Target, acyl carrier protein from Bacillota: MFLKLTEQEMTHLRAFLDASEDCEALSEREYVADLYDLDAPLSLDLVFCEEGVRIDGACLLGYDDEMQGYYIDRPVTVAEVVRRALAEAGALPGGA

Starting nanobody binder, numbered sequentially along the chain: EVQLVESGGGLVQAGGSLRLSCVASGIISSTRTLAWYRQPPGNERDWVATIARNLVGYADSVKGRFTVSRDNAKNTLYLQMNSLEPEDTATYYCWDQRNDIWGQGTLVTVSS

Here is the predicted structure of the unmutated complex.
């Protein structure tokens, strides 16, 4: 799936991903990100393209108190869910 | 283009075990999200299990009985199915989220 972003949005997102300890650059364009501090935590694999990002993986996360660890609750197949999660995390400019 | 081929399905008695394999024709990185789905006869495809990097998840109906894993050197996704029940009867599919592609499926039949 694909998330269309402006150049400003992509610049802001890249800066957010580069600053986060829960995110990792796999290449110049590919990042993995675990967004834990959300109402609905999310694990992402995304690739920067000319007009946005290609979402190569997206999963909602749950937390298991007995194991004291995160698990995959279900895959995400809707790009707008990813966009909203990124906005809530502060990864996109101008929340509102 | 990546192609996915499932194998390991067959007829098994209730309480038995099977291991399904899904072999990819292209390189699958360890970060890629891969999943198993199943389609019972006359029903819709249901999510079974997902693996992404070091995270796994399972549908409630299979927790504790099924284990998803992968071998990156062989480009292969596995589903270990234990304590099989007749309700597990379905065609099992692997799914690659990056490319939104499915395998052809492998039939699992669990007899009582």
């Amino acid at each position: 799936m694909f998330l269309k972003l402006t150049e400003q949005e992509m610049t802001h997102l890249r800066a957010f991903l580069d600053a986060s300890e829960d995110c990792e650059a796999l290449s110049e364009r590919e990042y993995v990100a675990d967004l834990y501090d959300l109402d609905a935590p999310l694990s992402l694999d995304l690739v920067f393209c000319e007009e946005g990002v290609r979402i190569d993986g997206a999963c909602l996360l749950g937390y298991d108190d007995e194991m004291q660890g995160y698990y995959i609750d279900r895959p995400v197949t809707v790009a707008e869910v990813v966009r909203r999660a990124l906005a809530e995390a502060g990864a996109l400019p101008g929340g509102a | 283009e990546v192609q996915l081929v499932e194998s390991g399905g067959g007829l098994v008695q209730a309480g038995g075990s099977l291991r399904l394999s899904c072999v990819a024709s292209g390189i699958i990185s360890s970060t890629r999200t891969l999943a198993w789905y199943r389609q019972p006869p006359g029903n819709e495809r249901d999510w079974v299990a997902t693996i992404a990097r070091n995270l796994v998840g399972y549908a409630d109906s299979v927790k504790g009985r099924f284990t998803v894993s992968r071998d990156n050197a062989k480009n292969t996704l596995y589903l270990q199915m234990n304590s099989l029940e007749p309700e597990d009867t379905a065609t099992y599919y692997c799914w690659d989220q990056r490319n939104d592609i499915w395998g052809q499926g492998t039939l699992v039949t669990v007899s009582s």

All structures and binding changes here come from a predictive model's assessment of each interface, and none is measured.

## Mutant 1: positions 31, 52 and 55

With Thr31 to Val, Ala52 to Val and Leu55 to Ile in the binder, predicted affinity is down against the starting design, which is the first reference. In the reference, Thr31 in CDR1 rests on target Leu26. In CDR2, Leu55 packs against target Ile72 and Ala52 just grazes it. The model cannot place the mutant confidently, so its contacts are unknown, and the loss cannot be assigned to any one mutation.

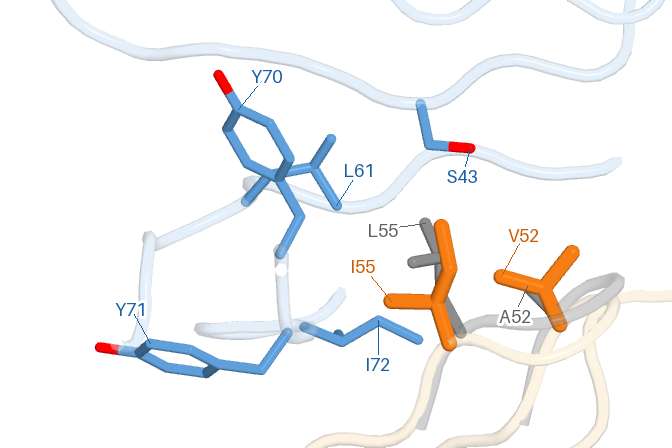
Leu55 to Ile and Ala52 to Val beside target Ser43, Leu61, Tyr70 and Ile72, with old side chains gray, new ones orange and target residues blue. Here and below, any dashes link polar atoms that lie close in one sampled model; the text goes by what most predictions agree on, which may be fewer bonds.

## Mutant 2: position 33

What Thr33 to Ile does to predicted binding is weaken it. This CDR1 threonine lightly touches target Gly57, Ala58 and Cys59, and the mutant has no reliable pose. Isoleucine replaces a hydroxyl with a larger hydrocarbon group, which may fit poorly so close to the target strand.

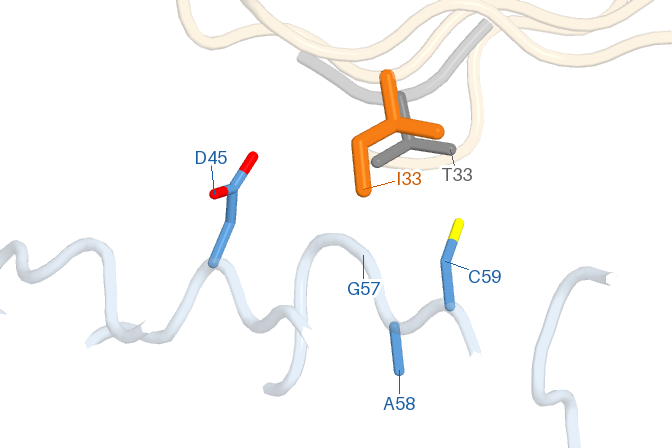
Thr33 to Ile, with target Asp45, Gly57, Ala58 and Cys59.

## Mutant 3: positions 55, 97 and 98

The combination of Leu55 to Arg, Gln97 to Ser and Arg98 to Tyr is expected to leave binding about as it is. Arg55 keeps the packing on target Ile72 and adds packing on Leu61, a salt bridge to Asp34 and a hydrogen bond to Tyr36.

In CDR3, Gln97 lies against target Gly57 and hydrogen bonds to the backbone of Ala58 and Val76, whereas serine bonds only to the backbone of target Asp56. Tyr98 gives up arginine's salt bridge and backbone bond to that aspartate but still packs there, and it replaces a like-charge approach to target Arg54 with packing and a hydrogen bond. Gains and losses plausibly cancel, and the reference is unchanged.

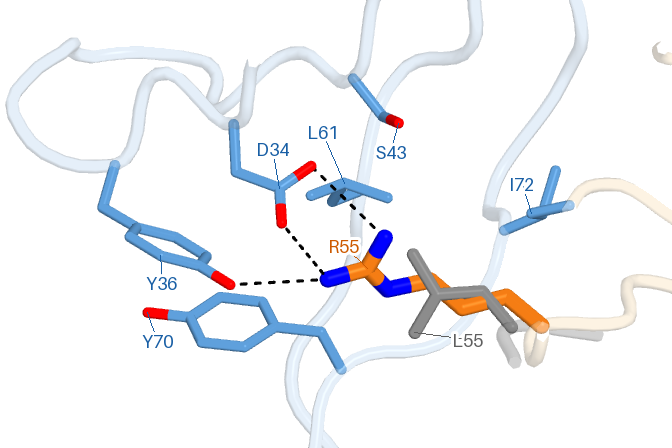
Leu55 to Arg, with target Asp34, Tyr36, Leu61 and Ile72.

## Mutant 4: positions 50, 53 and 57

Thr50 to Glu, Arg53 to Leu and Gly57 to Ser, all in the binder's CDR2, greatly weaken predicted binding to the target. In the reference, Thr50 packs on target Ile72 and binder Gly57 brushes it. Arg53 forms a salt bridge with target Asp34, hydrogen bonds to Ser43 and the Leu44 backbone, and leans on Val32. A leucine side chain cannot supply those polar interactions. That is a likely cost, though three mutations and an uncertain pose leave the cause open.

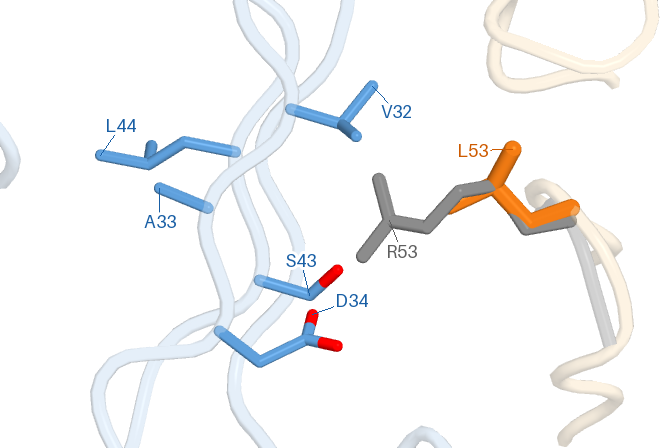
Arg53 to Leu, laid onto the reference pose, with target Val32, Asp34, Ser43 and Leu44.

## Mutant 5: position 55

Leu55 to Ile alone makes modelled binding weaker. Leucine sits against target Ile72, while its isomer yields no dependable complex. The two are equal in size and similarly hydrophobic, so shape is the probable issue: isoleucine branches at the beta carbon, next to the backbone. This mutation may also account for some of the loss in mutant 1.

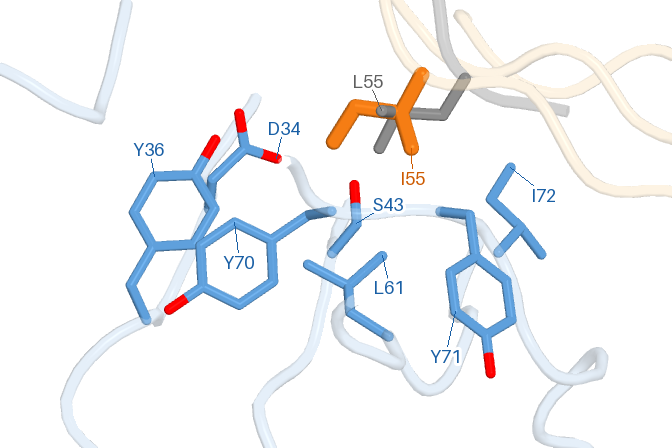
Leu55 to Ile, with target Asp34, Tyr36, Leu61 and Ile72.

## Mutant 6: position 31

For Thr31 to Leu, the model expects binding to rise. Threonine packs against target Leu26, but leucine holds no consistent contact with the target, so the contacts at this position do not explain the gain. Leu31 is carried forward, and this mutant becomes the reference.

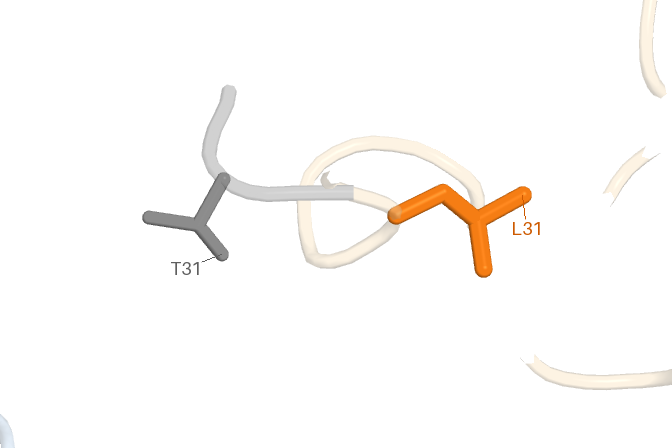
Thr31 to Leu, with the old binder laid onto the new pose and no target residue near enough to draw.

## Mutant 7: position 33

With Thr33 to Ile on the Leu31 background, predicted affinity is sharply down. Here Thr33 skims the target strand from Asp56 to Cys59, and the mutant cannot be placed with confidence. Isoleucine has now lost on two backgrounds, suggesting that even this light contact is sensitive to size or polarity.

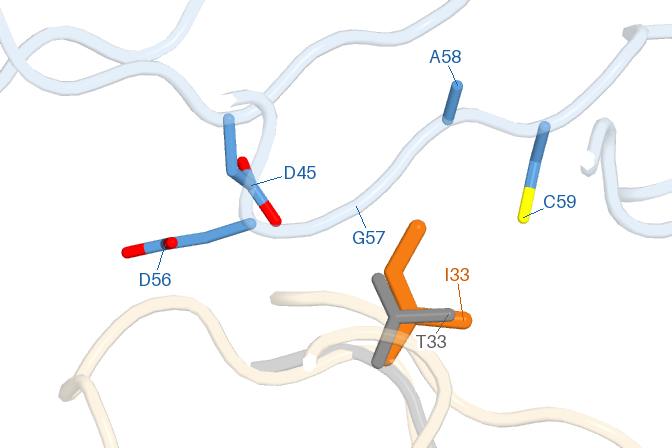
Thr33 to Ile, with target Asp45 and Asp56 through Cys59.

## Mutant 8: position 52

The computed effect of Ala52 to Ile is to weaken binding greatly. Alanine only just reaches target Cys59 and Ile72, and no trustworthy pose shows what isoleucine does. The valine in mutant 1 is also beta-branched, so bulk immediately beside the backbone may be awkward at this point in CDR2.

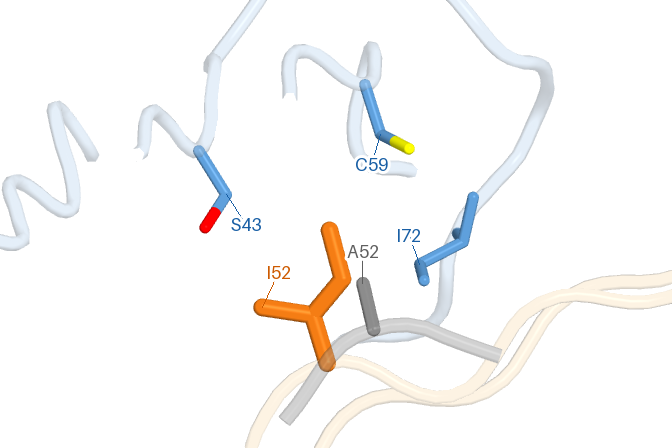
Ala52 to Ile, with target Ser43, Cys59 and Ile72.

## Mutant 9: positions 53, 56 and 57

Together, Arg53 to His, Val56 to Thr and Gly57 to Ser in the binder are expected to weaken binding severely. In this reference, Arg53 bridges both target Asp34 and Asp45. Val56 shares a backbone hydrogen bond with target Ile72, which binder Gly57 grazes. Histidine is shorter than arginine and mostly neutral, so it is unlikely to serve both aspartates. The pose is unresolved, however, and the other mutations may contribute.

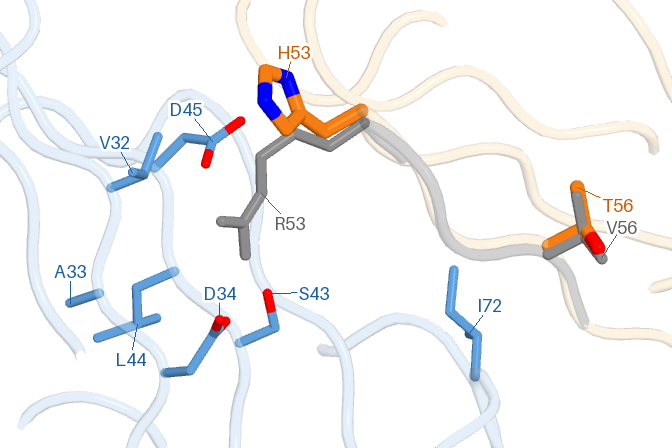
Arg53 to His and Val56 to Thr, laid onto the reference pose, with target Asp34, Ser43, Asp45 and Ile72.

## Mutant 10: position 57

Gly57 to Lys in the binder greatly weakens predicted binding to the target. The glycine has only marginal contact with target Ile72, but it directly follows the backbone bond made by binder Val56. The mutant has no confident placement. A side chain here may crowd the target strand or disturb the local backbone, which would also fit the losses in both mutants carrying Ser57.

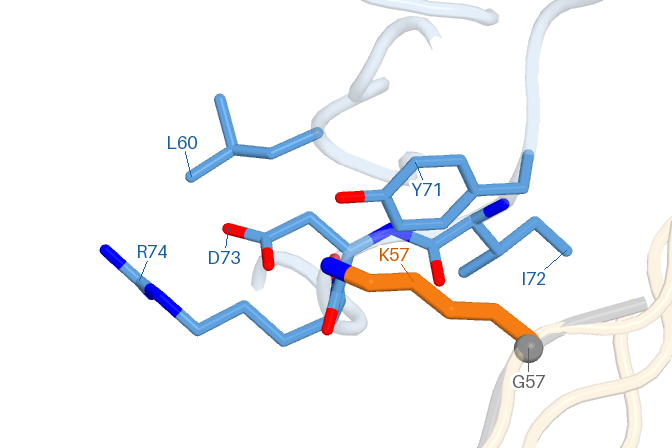
Gly57 to Lys, laid onto the reference pose, with target Leu60 and Tyr71 through Arg74.

## Mutant 11: positions 33, 55 and 98

Thr33 to Pro, Leu55 to Ile and Arg98 to Asn make computed binding much weaker. In the reference, Thr33 borders target Asp56 to Cys59, Leu55 meets target Ile72, and Arg98 holds target Asp56 through packing and a backbone bond. The new contacts are uncertain. Ile55 is already unfavorable alone, and proline removes a backbone NH and restricts the loop, which could add to the cost.

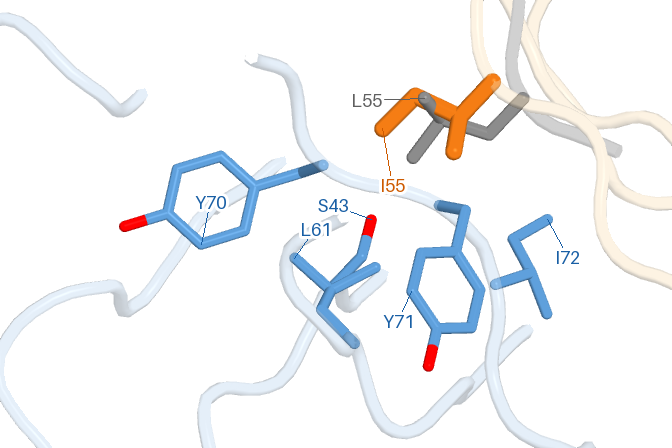
Leu55 to Ile, with target Ser43, Leu61, Tyr70 and Ile72.

## Mutant 12: positions 95, 97 and 98

For Trp95 to Leu, Gln97 to Trp and Arg98 to Tyr, the model expects binding to fall steeply. These CDR3 mutations alter the residues that pack on target Thr77, Gly57 and Asp56, respectively, and no reliable complex emerges. Tyr98 also occurs in the roughly neutral mutant 3, so suspicion leans toward the lost ring at 95 or the bulky new one at 97, though neither is tested alone.

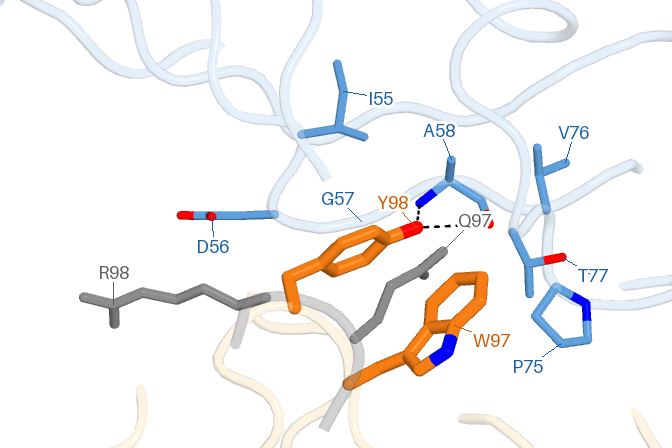
Arg98 to Tyr and Gln97 to Trp, with target Ile55 through Ala58, Val76 and Thr77.

## Mutant 13: position 58

With Tyr58 to Pro, predicted affinity is down. The CDR2 tyrosine lightly touches target Ile72, and proline makes no lasting contact. Binder Leu55 gains packing against target Tyr70, yet the design still fares worse. The contacts explain little here, though proline may strain the neighboring binder backbone.

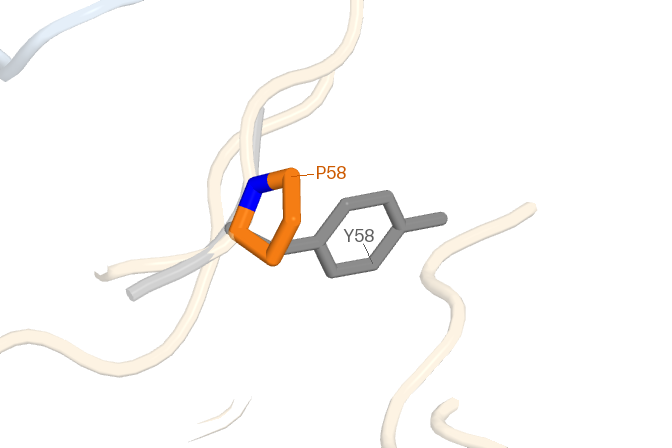
Tyr58 to Pro, with no target residue close enough to be shown.

## Mutant 14: positions 31, 55 and 97

What Leu31 to Thr, Leu55 to Arg and Gln97 to Asn do to modelled binding is weaken it. The pose is too uncertain to show whether Arg55 repeats its contacts from mutant 3. Restoring Thr31 undoes the mutation favored in mutant 6, and asparagine may be too short for glutamine's bonds to the backbone of target Ala58 and Val76. These effects cannot be separated.

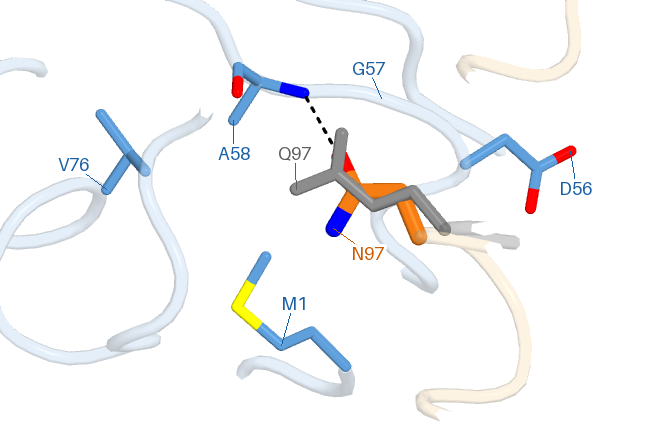
Gln97 to Asn, with target Met1, Asp56, Gly57, Ala58 and Val76.

## Mutant 15: positions 53, 55 and 98

Arg53 to Lys, Leu55 to Tyr and Arg98 to Phe are expected to reduce binding by a wide margin. Lysine keeps the charge but lacks the broad guanidinium group with which Arg53 engages target Asp34, Asp45 and Ser43. Aromatic rings also replace the side chains lying on target Ile72 and Asp56. Without a dependable pose, any of the three could be responsible.

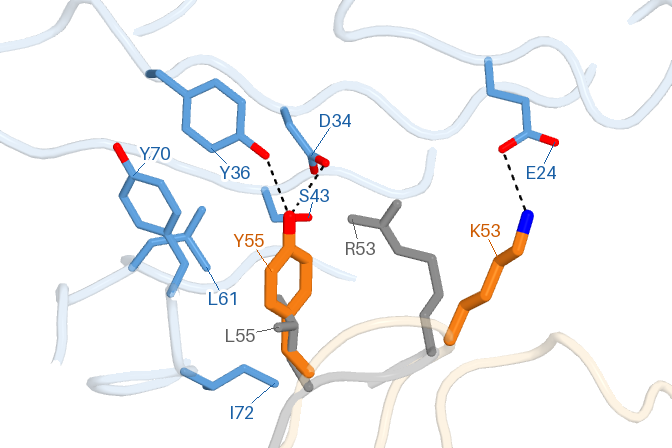
Arg53 to Lys and Leu55 to Tyr, with target Asp34, Tyr36, Ser43, Leu61 and Ile72.

## Mutant 16: positions 32, 53 and 56

In the binder, Arg32 to His, Arg53 to Lys and Val56 to Arg sharply weaken predicted binding to the target. Arg32 in CDR1 packs against target Asp45, which also pairs with binder Arg53, so that aspartate loses two arginine neighbors at once. The mutant's placement is unclear. Every replacement of Arg53 accompanies a large loss, which suggests that arginine matters here, although it is never changed alone.

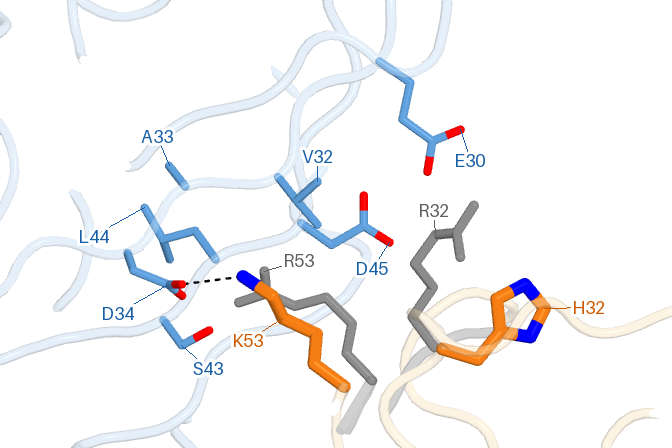
Arg53 to Lys and Arg32 to His, with target Glu30, Val32, Asp34, Ser43 and Asp45.

## Mutant 17: positions 32, 58 and 98

Arg32 to Lys, Tyr58 to Pro and Arg98 to His make predicted binding far weaker. The two arginines contact target Asp45 and Asp56 in the reference, and the model settles on no convincing arrangement without them. Pro58 alone produces a smaller loss, so one or both arginine replacements probably deepen it.

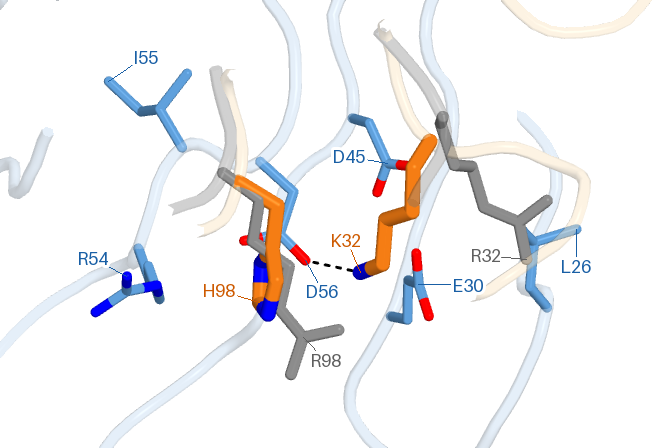
Arg98 to His and Arg32 to Lys, with target Asp45, Arg54, Ile55 and Asp56.

## Mutant 18: positions 52, 55 and 97

For Ala52 to Leu, Leu55 to Arg and Gln97 to Leu, the model expects binding to rise. Where alanine hardly reaches the target, Leu52 packs on target Gly57 and Cys59. Leucine branches one carbon farther out than isoleucine, so the loss in mutant 8 may reflect shape more than size. Arg55 again pairs with target Asp34, hydrogen bonds to Tyr36 and lies against Leu61 and Ile72, a mixed patch suited to a charged tip on a hydrocarbon stem.

Leu97 trades glutamine's hydrogen bonds for broader packing on target Met1 and Ile55 through Ala58, plus a backbone bond to Met1. Elsewhere, binder Thr33 and Arg98 gain backbone bonds to target Asp56 and Met1, respectively, and binder Arg32 now touches Asp56. No single mutation can take the credit, and all three pass into the new reference.

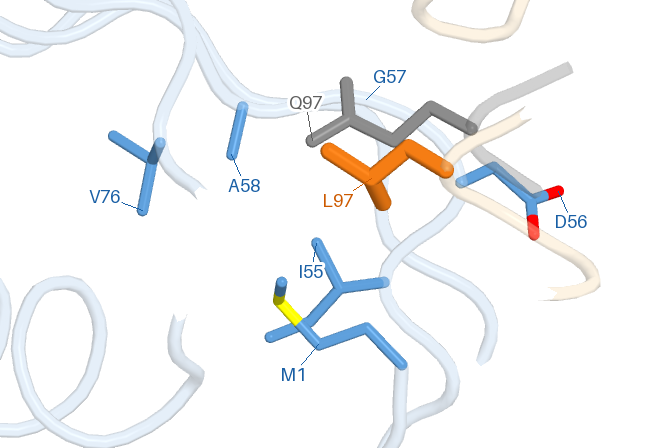
Gln97 to Leu, with target Met1, Ile55 through Ala58, and Val76.

## Mutant 19: positions 31, 56 and 99

With Leu31 to Thr, Val56 to Glu and Asn99 to Asp, predicted affinity is sharply up. Leu31 rests on target Leu26 in this reference, whereas Thr31 packs against target Asp45 and forms a backbone bond with target Gly57. Threonine makes neither contact in the starting design, so its role appears to depend on the surrounding mutations.

Glu56 preserves valine's backbone bond to target Ile72. In CDR3, Asp99 just brushes target Met1, where asparagine has no stable contact. Binder Leu52 adds packing on target Ala58, and Arg53 adds a bond to the target's Ala33 backbone and packing on Asp45, while binder Arg32 leaves target Asp56. The gain may come from a better seating of CDR1 and CDR2, but the mutations are not isolated. All three are kept.

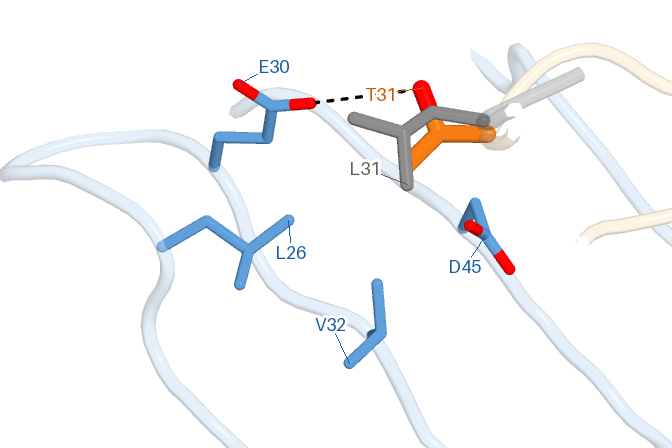
Leu31 to Thr, with target Leu26, Glu30, Val32 and Asp45.

## What the predictions favor

Mutant 19 is the best design overall, with a confidently modelled interface and far better predicted binding than the start. Its net mutations are Ala52 to Leu, Leu55 to Arg, Val56 to Glu, Gln97 to Leu and Asn99 to Asp.

Final sequence: EVQLVESGGGLVQAGGSLRLSCVASGIISSTRTLAWYRQPPGNERDWVATILRNREGYADSVKGRFTVSRDNAKNTLYLQMNSLEPEDTATYYCWDLRDDIWGQGTLVTVSS

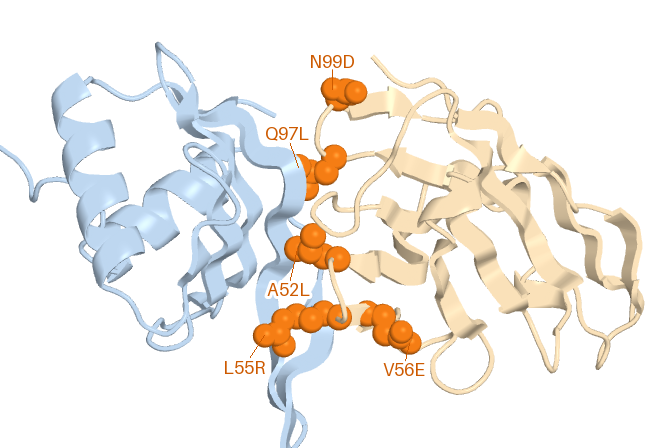
The whole final complex, with the target pale blue, the binder pale orange and side chains that differ from the start as orange spheres.

The predictions favor two CDR2 arginines facing the target's acidic patch. Arg53 bridges target Asp34 and Asp45, while Arg55 engages target Asp34, Tyr36 and Ser43 and covers Leu61 and Ile72. Leucines at binder positions 52 and 97 supply packing along target Ile55 to Cys59. Framework Trp47, which is never varied, lies on target Asp73 to Pro75, and binder Thr50 and Trp95 rest on target Ile72 and Thr77.

Backbone hydrogen bonds complete the interface, joining binder positions 31, 33, 56 and 98 to target Gly57, Asp56, Ile72 and Met1, respectively. The favored design keeps small residues in and beside this network, namely binder Thr31, Thr33 and Gly57, although the preference at 31 seems to vary with the background.

The clearest things to avoid in the binder are isoleucine at 33, 52 or 55, lysine at 57 and proline at 58, each of which lowers predicted binding on its own. Replacing Arg32, Arg53 or Trp95 also looks unfavorable, but that evidence comes only from combined mutations.